Minibinder edits against a Planctomycetota URO-D domain protein

The target is a uroporphyrinogen decarboxylase (URO-D) domain-containing protein from Planctomycetota.

Target sequence: MRSYDIPAGDIVKLYTVLGCDMVYLANLWELGRKNLMNAHGRRCYVDGEIKTRAALEQVILPDISQVKERIKSVYEHCYEACLGLIYAVNFVPKTVSMAIGPLDYSMSLMDSPDFIKDFQKIASEYCVAELQTALEIGG

Starting minibinder sequence: VNLFLHGGNIHVVFPPDDEDNSEFARAVLDVVVAFLPVLPNLSSDDEEEKERLKEELRQALRNLARVADDHGIPPEIVDAMAAYIYYWLYFQ

The two are predicted to dock like this:
Amino acid sequence: MRSYDIPAGDIVKLYTVLGCDMVYLANLWELGRKNLMNAHGRRCYVDGEIKTRAALEQVILPDISQVKERIKSVYEHCYEACLGLIYAVNFVPKTVSMAIGPLDYSMSLMDSPDFIKDFQKIASEYCVAELQTALEIGG
Amino acid sequence: VNLFLHGGNIHVVFPPDDEDNSEFARAVLDVVVAFLPVLPNLSSDDEEEKERLKEELRQALRNLARVADDHGIPPEIVDAMAAYIYYWLYFQ
Repeated sequence: MRSYDIPAGDIVKLYTVLGCDMVYLANLWELGRKNLMNAHGRRCYVDGEIKTRAALEQVILPDISQVKERIKSVYEHCYEACLGLIYAVNFVPKTVSMAIGPLDYSMSLMDSPDFIKDFQKIASEYCVAELQTALEIGG
Repeated sequence: VNLFLHGGNIHVVFPPDDEDNSEFARAVLDVVVAFLPVLPNLSSDDEEEKERLKEELRQALRNLARVADDHGIPPEIVDAMAAYIYYWLYFQ
């Protein structure tokens, strides 16, 4: 079950019922990941879709303000419930390798290093912005 | 608020109390900022730029170790984060 699809208050109530001290929030956005649904309704990563420079040029990353609003909403509910919050930001090598697909990523490191460099630059800039935004919420 | 590198993620930690971890979190962020340009430049022909980027990363890691020591953070935590950084540099 993805945390993005659940109201913040319901997430916090679930963790409270389970007796947890911390809420774990991840996967607010994904880039280029191809997922298939299994028989139990769970999403399973099978490959990346952003394999070329042309595909990279069409990428639109989520608005940072929407990400901030989601984290802030969950944080405020956690604060009221006296729970901590862990927010997970994908590290850039994971972001890029999952967006391309592990096999194609490995081949592109050798065959198309400028493509990898440009992709990592874009992902890095967003990663830093996402981290800075999350830190601002905590004060 | 604190930061840790673990499991392919950067974890932003909002503790349930009002602990002040800002100096350590800033040191971790500085390591992330210093690391991110190193990886895509490993294959570059500009040896001066590569060495400059690596030296900035080394300085950020030394500062992280210093800040961790100042705050009584076990050196094993810093060592694990440094090992994670070097894993990505070697196993691309």

All structures and binding changes described here are computational predictions, not experimental observations.

Trial 1. The edit N9L falls in the binder's second strand, where the asparagine rests against target A88. Predicted binding is unchanged, and the starting design remains the parent sequence. The leucine keeps the contact with A88 and also meets target N90. A hydrophobic side chain of similar size seems to fit here without offering any advantage.

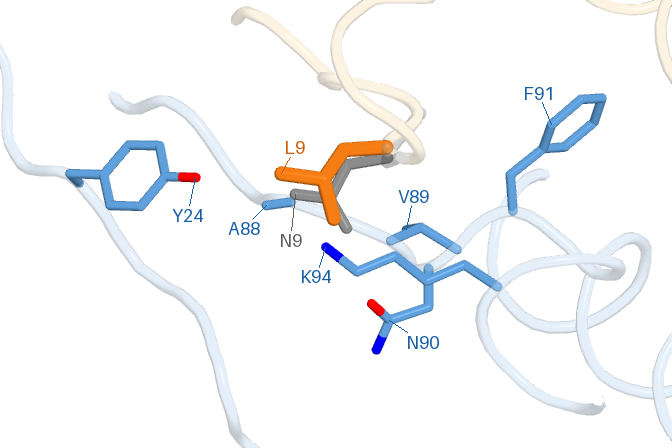
N9L is shown near target A88, N90 and K94, with the old side chain in gray, the new one in orange and target residues in blue. Throughout, dashed lines are the polar contacts of just the one model drawn; only those that persist from model to model count as bonds in the text.

Trial 2. L36V shortens a side chain in the binder's first helix that lies against target V92 and S124. The edit makes no appreciable difference to predicted binding and is not kept. Valine still reaches S124 but loses V92, while binder F35 gains contact with target P93 and binder N9 forms a hydrogen bond to target K94. Either the leucine's contact with V92 is worth little, or these gains make up for it.

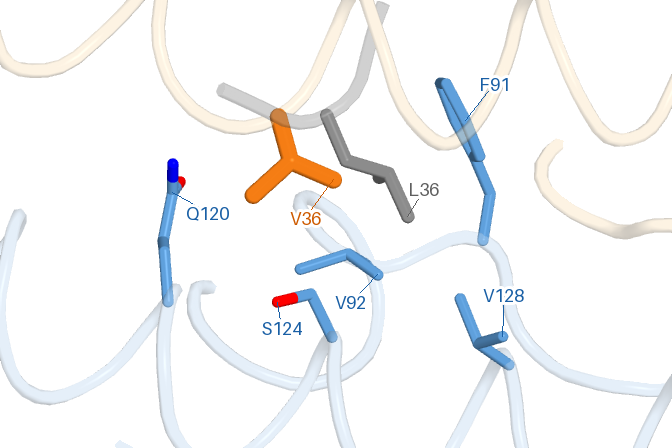
L36V is shown with target F91, V92, Q120, S124 and V128.

Trial 3. P16K replaces a proline in the loop after the binder's second strand, where it touches target L83 and G84. Predicted binding stays about the same, so the parent sequence is retained. The lysine forms a salt bridge with target D21 and lies along C82 and L83. Elsewhere, binder N41 loses its hydrogen bond to target K117, and binder W88 loses contact with target F91. These losses, or the cost of ordering a flexible lysine, may cancel the value of the new charge pair.

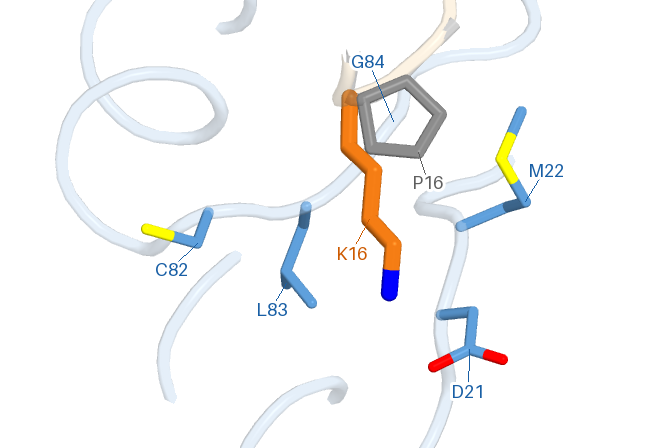
P16K is shown with target D21, C82, L83 and G84.

Trial 4. L3M changes a leucine in the binder's first strand that contacts target L135. The edit is predicted to improve binding, and the variant becomes the parent sequence. Methionine keeps L135 and also reaches L131, one turn away on the same target helix. Its longer, unbranched side chain probably lets it cover more of this hydrophobic face.

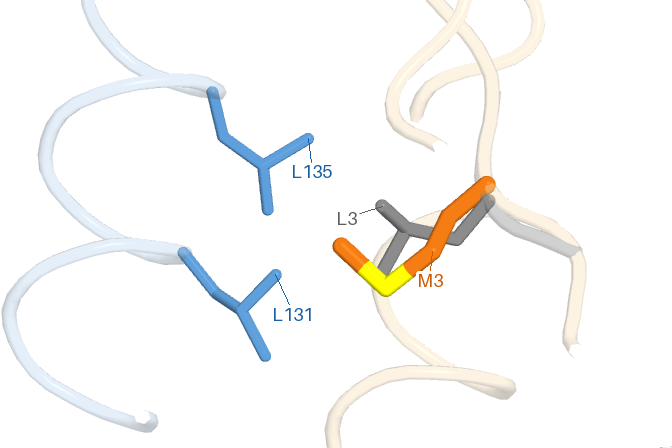
L3M is shown beside target L131 and L135.

Trial 5. V12A trims a residue in the binder's second strand. The valine makes a backbone hydrogen bond with target Y87, and its side chain sits against target A134. Predicted binding is reduced, and the edit is dropped. Alanine preserves the backbone bond but no longer reaches A134. Binder F14 picks up that contact, and binder L5 and V32 gain others, but binder I85 parts from target F91 and binder N9 loses a hydrogen bond to target N90. The likely explanation is that valine fills a space beside the target helix that alanine leaves partly empty. Valine is also better suited to a strand.

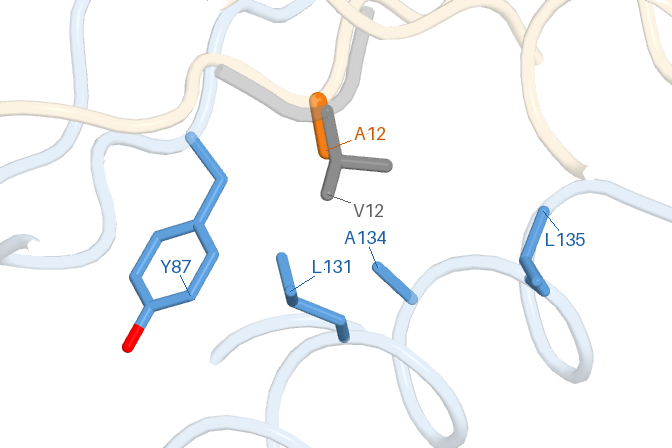
V12A is shown with target Y87, L131, A134 and L135.

Trial 6. L29K puts a lysine in the binder's first helix, in place of a leucine that lies against target L131. This is predicted to impair binding severely, and the parent sequence stays as it is. The model cannot place the variant on the target with confidence, so no new contacts can be described. Position 29 faces a hydrophobic surface, where a charged group would probably lose its surrounding water without finding a partner.

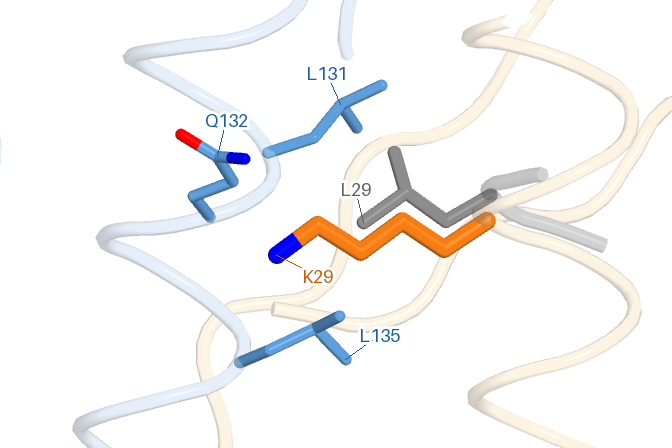
L29K is shown near target L131, Q132 and L135, with the variant overlaid on the earlier design's pose.

Trial 7. P40I changes a proline near the end of the binder's first helix, in contact with target K117 and Q120. Predicted binding is improved, and the edit joins L3M in the parent sequence. Isoleucine keeps both contacts and adds target K121, while neighboring binder L39 gains target V92. Lysine and glutamine have polar tips but nonpolar stems, and the larger hydrophobic side chain plausibly nestles among those stems. Removing proline also restores a backbone NH, which may help the helix.

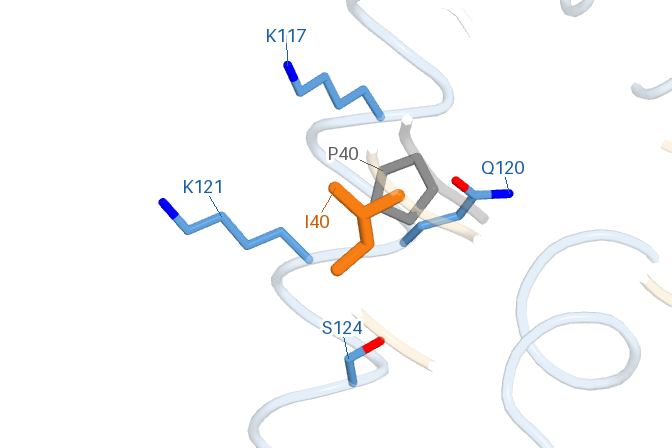
P40I is shown with target K117, Q120, K121 and S124.

Trial 8. I10M+L29E changes two binder residues that share target L131. I10, in the second strand, also touches target F91 and makes a backbone hydrogen bond with target V89. L29, in the first helix, also touches target L135 in the current parent sequence. Predicted binding is sharply reduced, and neither edit is kept. No reliable bound arrangement emerges for this variant. Given the result for L29K, a charge against the target's leucines is the likelier cause. The edits are not separated, however, so the effect of methionine at position 10 remains unknown.

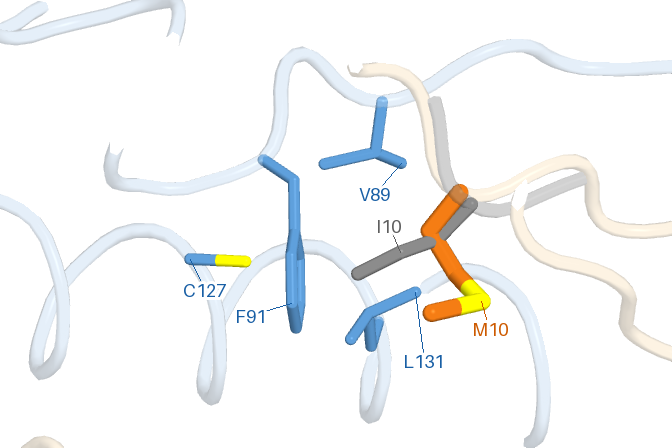
I10M is shown with target V89, F91, C127 and L131.

Trial 9. V12S returns to the binder valine that pairs with the backbone of target Y87 and rests against target A134. The edit is predicted to impair binding greatly and is discarded. The position of the binder on the target becomes too uncertain for contacts to be assigned. Serine is small, like alanine, but it also brings a hydroxyl into a largely nonpolar site. Together, the two variants suggest that losing bulk here is costly and that adding polarity is costlier still.

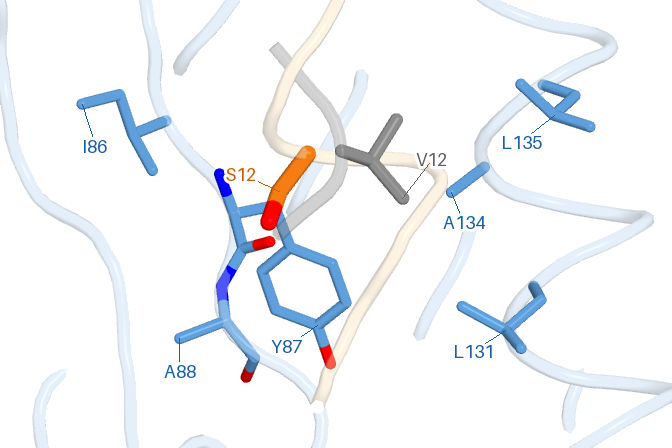
V12S is shown near target Y87, L131 and A134, with the variant superimposed on the earlier design's pose.

Trial 10. M3F+V13A alters both of the binder's first two strands. M3 contacts target L131 and L135, and V13 contacts target I86. Predicted binding is reduced, so the parent sequence keeps its methionine and valine. Phenylalanine retains both leucines and adds target A134, whereas alanine only grazes target L85 and I86. Binder F14, R26 and V32 gain contacts on the target helix, and binder H11 loses target A88. Thinner packing along the target strand could explain the result, as could a rigid ring fitting less well than methionine. Neither edit is tested alone.

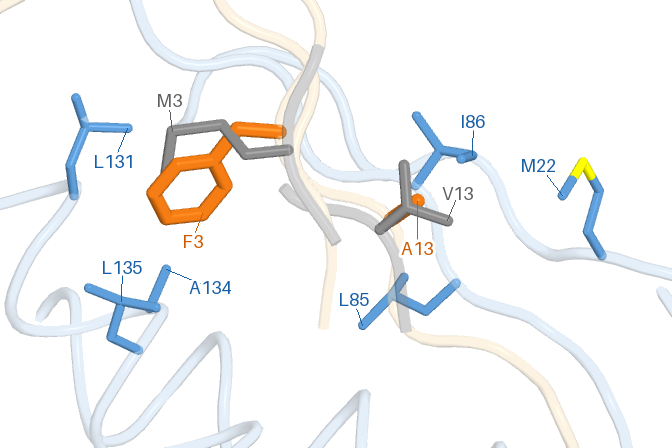
M3F+V13A is shown with target L85, I86, L131, A134 and L135.

Trial 11. L36N+S43H changes the binder's first helix and the loop that follows it. L36 lies against target V92 and S124, while S43 only brushes target P113. The pair is predicted to improve binding, and both edits enter the parent sequence. Asparagine keeps S124 and gives up V92, and histidine makes no persistent contact with the target. Farther away, binder W88 gains contact with target K94, and binder Q92 settles against target Y105. The contacts of the edited residues do not explain the gain. A small shift in how the binder sits may contribute, but neither edit can be credited individually.

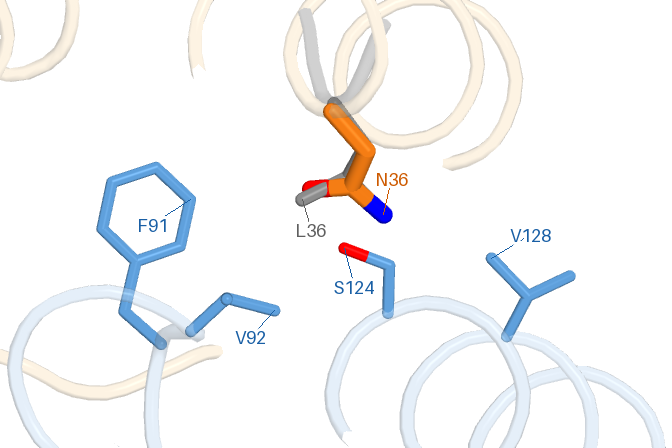
L36N is shown with target F91, V92, S124 and V128.

Trial 12. F91L replaces a phenylalanine at the end of the binder's third helix that has no lasting contact with the target. Predicted binding is unchanged, and the edit is not carried forward. The leucine comes only lightly against target L109, and binder L5 gains contact with the target's own F91. This binder position appears too peripheral for an exchange of hydrophobic side chains to matter much.

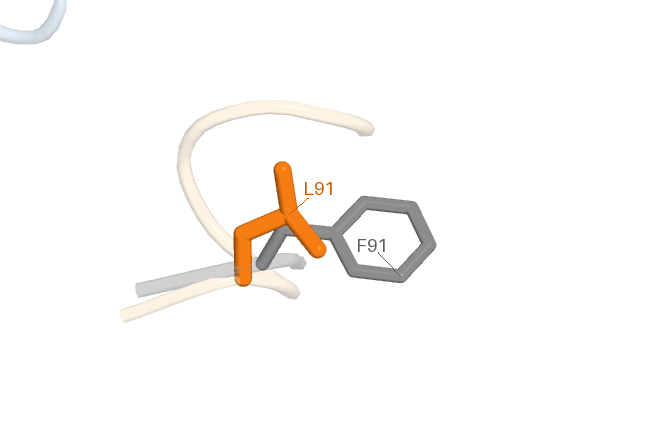
The binder edit F91L is shown, with no target residue near enough to be drawn.

Trial 13. N9I revisits the asparagine in the binder's second strand, which now both touches target A88 and forms a hydrogen bond to target N90. Predicted binding holds about level, and N9 stays in the parent sequence. Isoleucine keeps A88 but cannot make the side-chain hydrogen bond. Binder H11 loses its hydrogen bond to target Y24 and its contact with A88, while binder L5 gains target F91. As with N9L, the result suggests that the asparagine's polar group is dispensable.

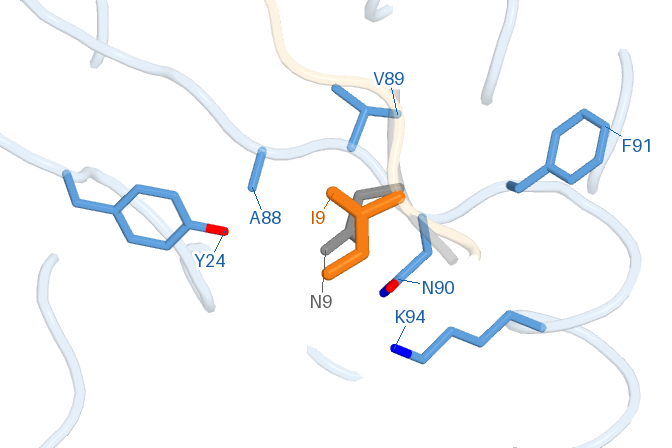
N9I is shown with target Y24, A88, N90 and K94.

Trial 14. Y84G removes a side chain from the binder's third helix. The tyrosine touches target F91 in the starting design but has no consistent target contact in the current parent sequence. The edit leaves predicted binding essentially unchanged and is not adopted. Glycine makes no stable contact either, and binder L5 again meets target F91. The ring seems to add little to the interface, although glycine generally destabilizes helices and could carry a separate cost in folding.

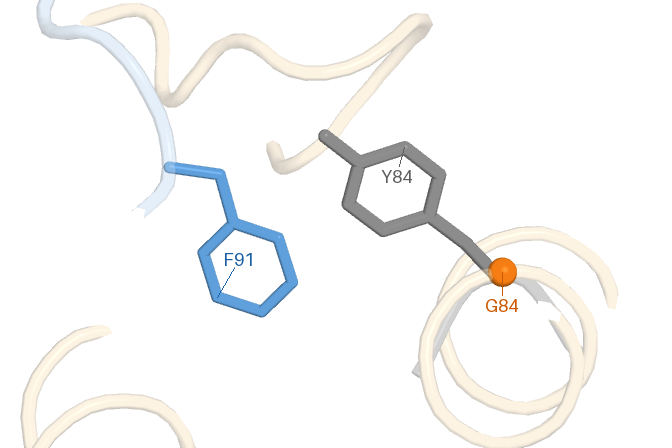
Y84G is shown near target F91.

Trial 15. Y84H exchanges the same binder tyrosine, which lacks a regular partner on the target, for a smaller and more polar ring. Predicted binding is unchanged, and the parent sequence keeps Y84. Histidine also fails to engage the target consistently. Three very different residues give similar results here, probably because the position contributes little to the interface.

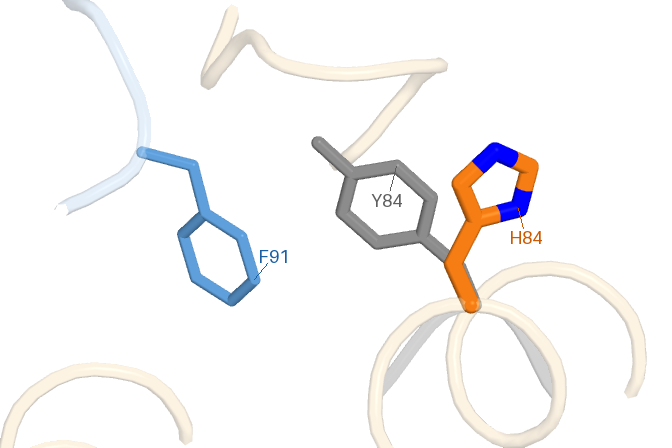
Y84H is shown near target F91.

Trial 16. I40Q places a polar side chain near the end of the binder's first helix, where isoleucine contacts target K117, Q120 and K121. The edit is predicted to impair binding and is not kept. Glutamine holds on to Q120 and K121 but loses K117. Binder N41 regains a hydrogen bond to K117, while binder H11 loses its bond to target Y24 and its contact with A88. Glutamine also has a backbone NH, so the result supports the idea that isoleucine's advantage comes at least partly from hydrophobic packing against the target's side-chain stems.

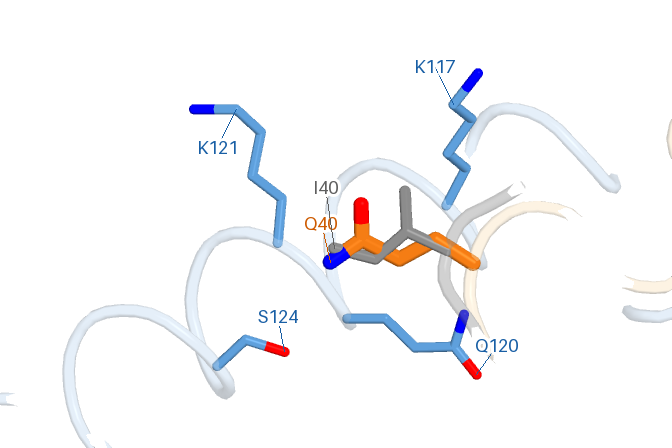
I40Q is shown with target K117, Q120, K121 and S124.

The best design overall is the one from trial 11, which carries L3M+L36N+P40I+S43H. Its predicted binding is greatly improved over the starting design, and its interface is modelled with confidence.

Final minibinder sequence: VNMFLHGGNIHVVFPPDDEDNSEFARAVLDVVVAFNPVLINLHSDDEEEKERLKEELRQALRNLARVADDHGIPPEIVDAMAAYIYYWLYFQ

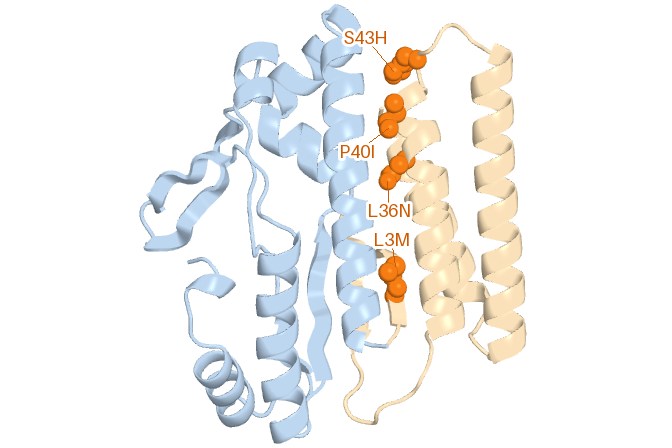
The final complex is shown with the target in pale blue, the binder in pale orange and the side chains that differ from the start as orange spheres.

Against this target, the predictions favor a binder that pairs a strand with the target's strand and covers the neighboring helix with hydrophobic side chains. Binder G8, I10, V12 and F14 make backbone hydrogen bonds with target F91, V89, Y87 and L85, respectively. F14 also fits among target I71, Y75, A134 and I137, and binder I10, F35, I85 and W88 surround target F91. These contacts appear central in the models, though no trial tests them individually.

The clearest predicted preferences are for valine at binder position 12 against target A134, leucine at 29 and a flexible methionine at 3 against target L131 and L135, and isoleucine at 40 among target K117, Q120 and K121. N36 and H43 are favored as a pair, for reasons that remain unclear. Binder positions 9, 16, 84 and 91 tolerate the substitutions tried, with no predicted gain even from a new salt bridge. The predictions argue against a small or polar residue at 12, a charge at 29, glutamine at 40, and the combination of phenylalanine at 3 with alanine at 13.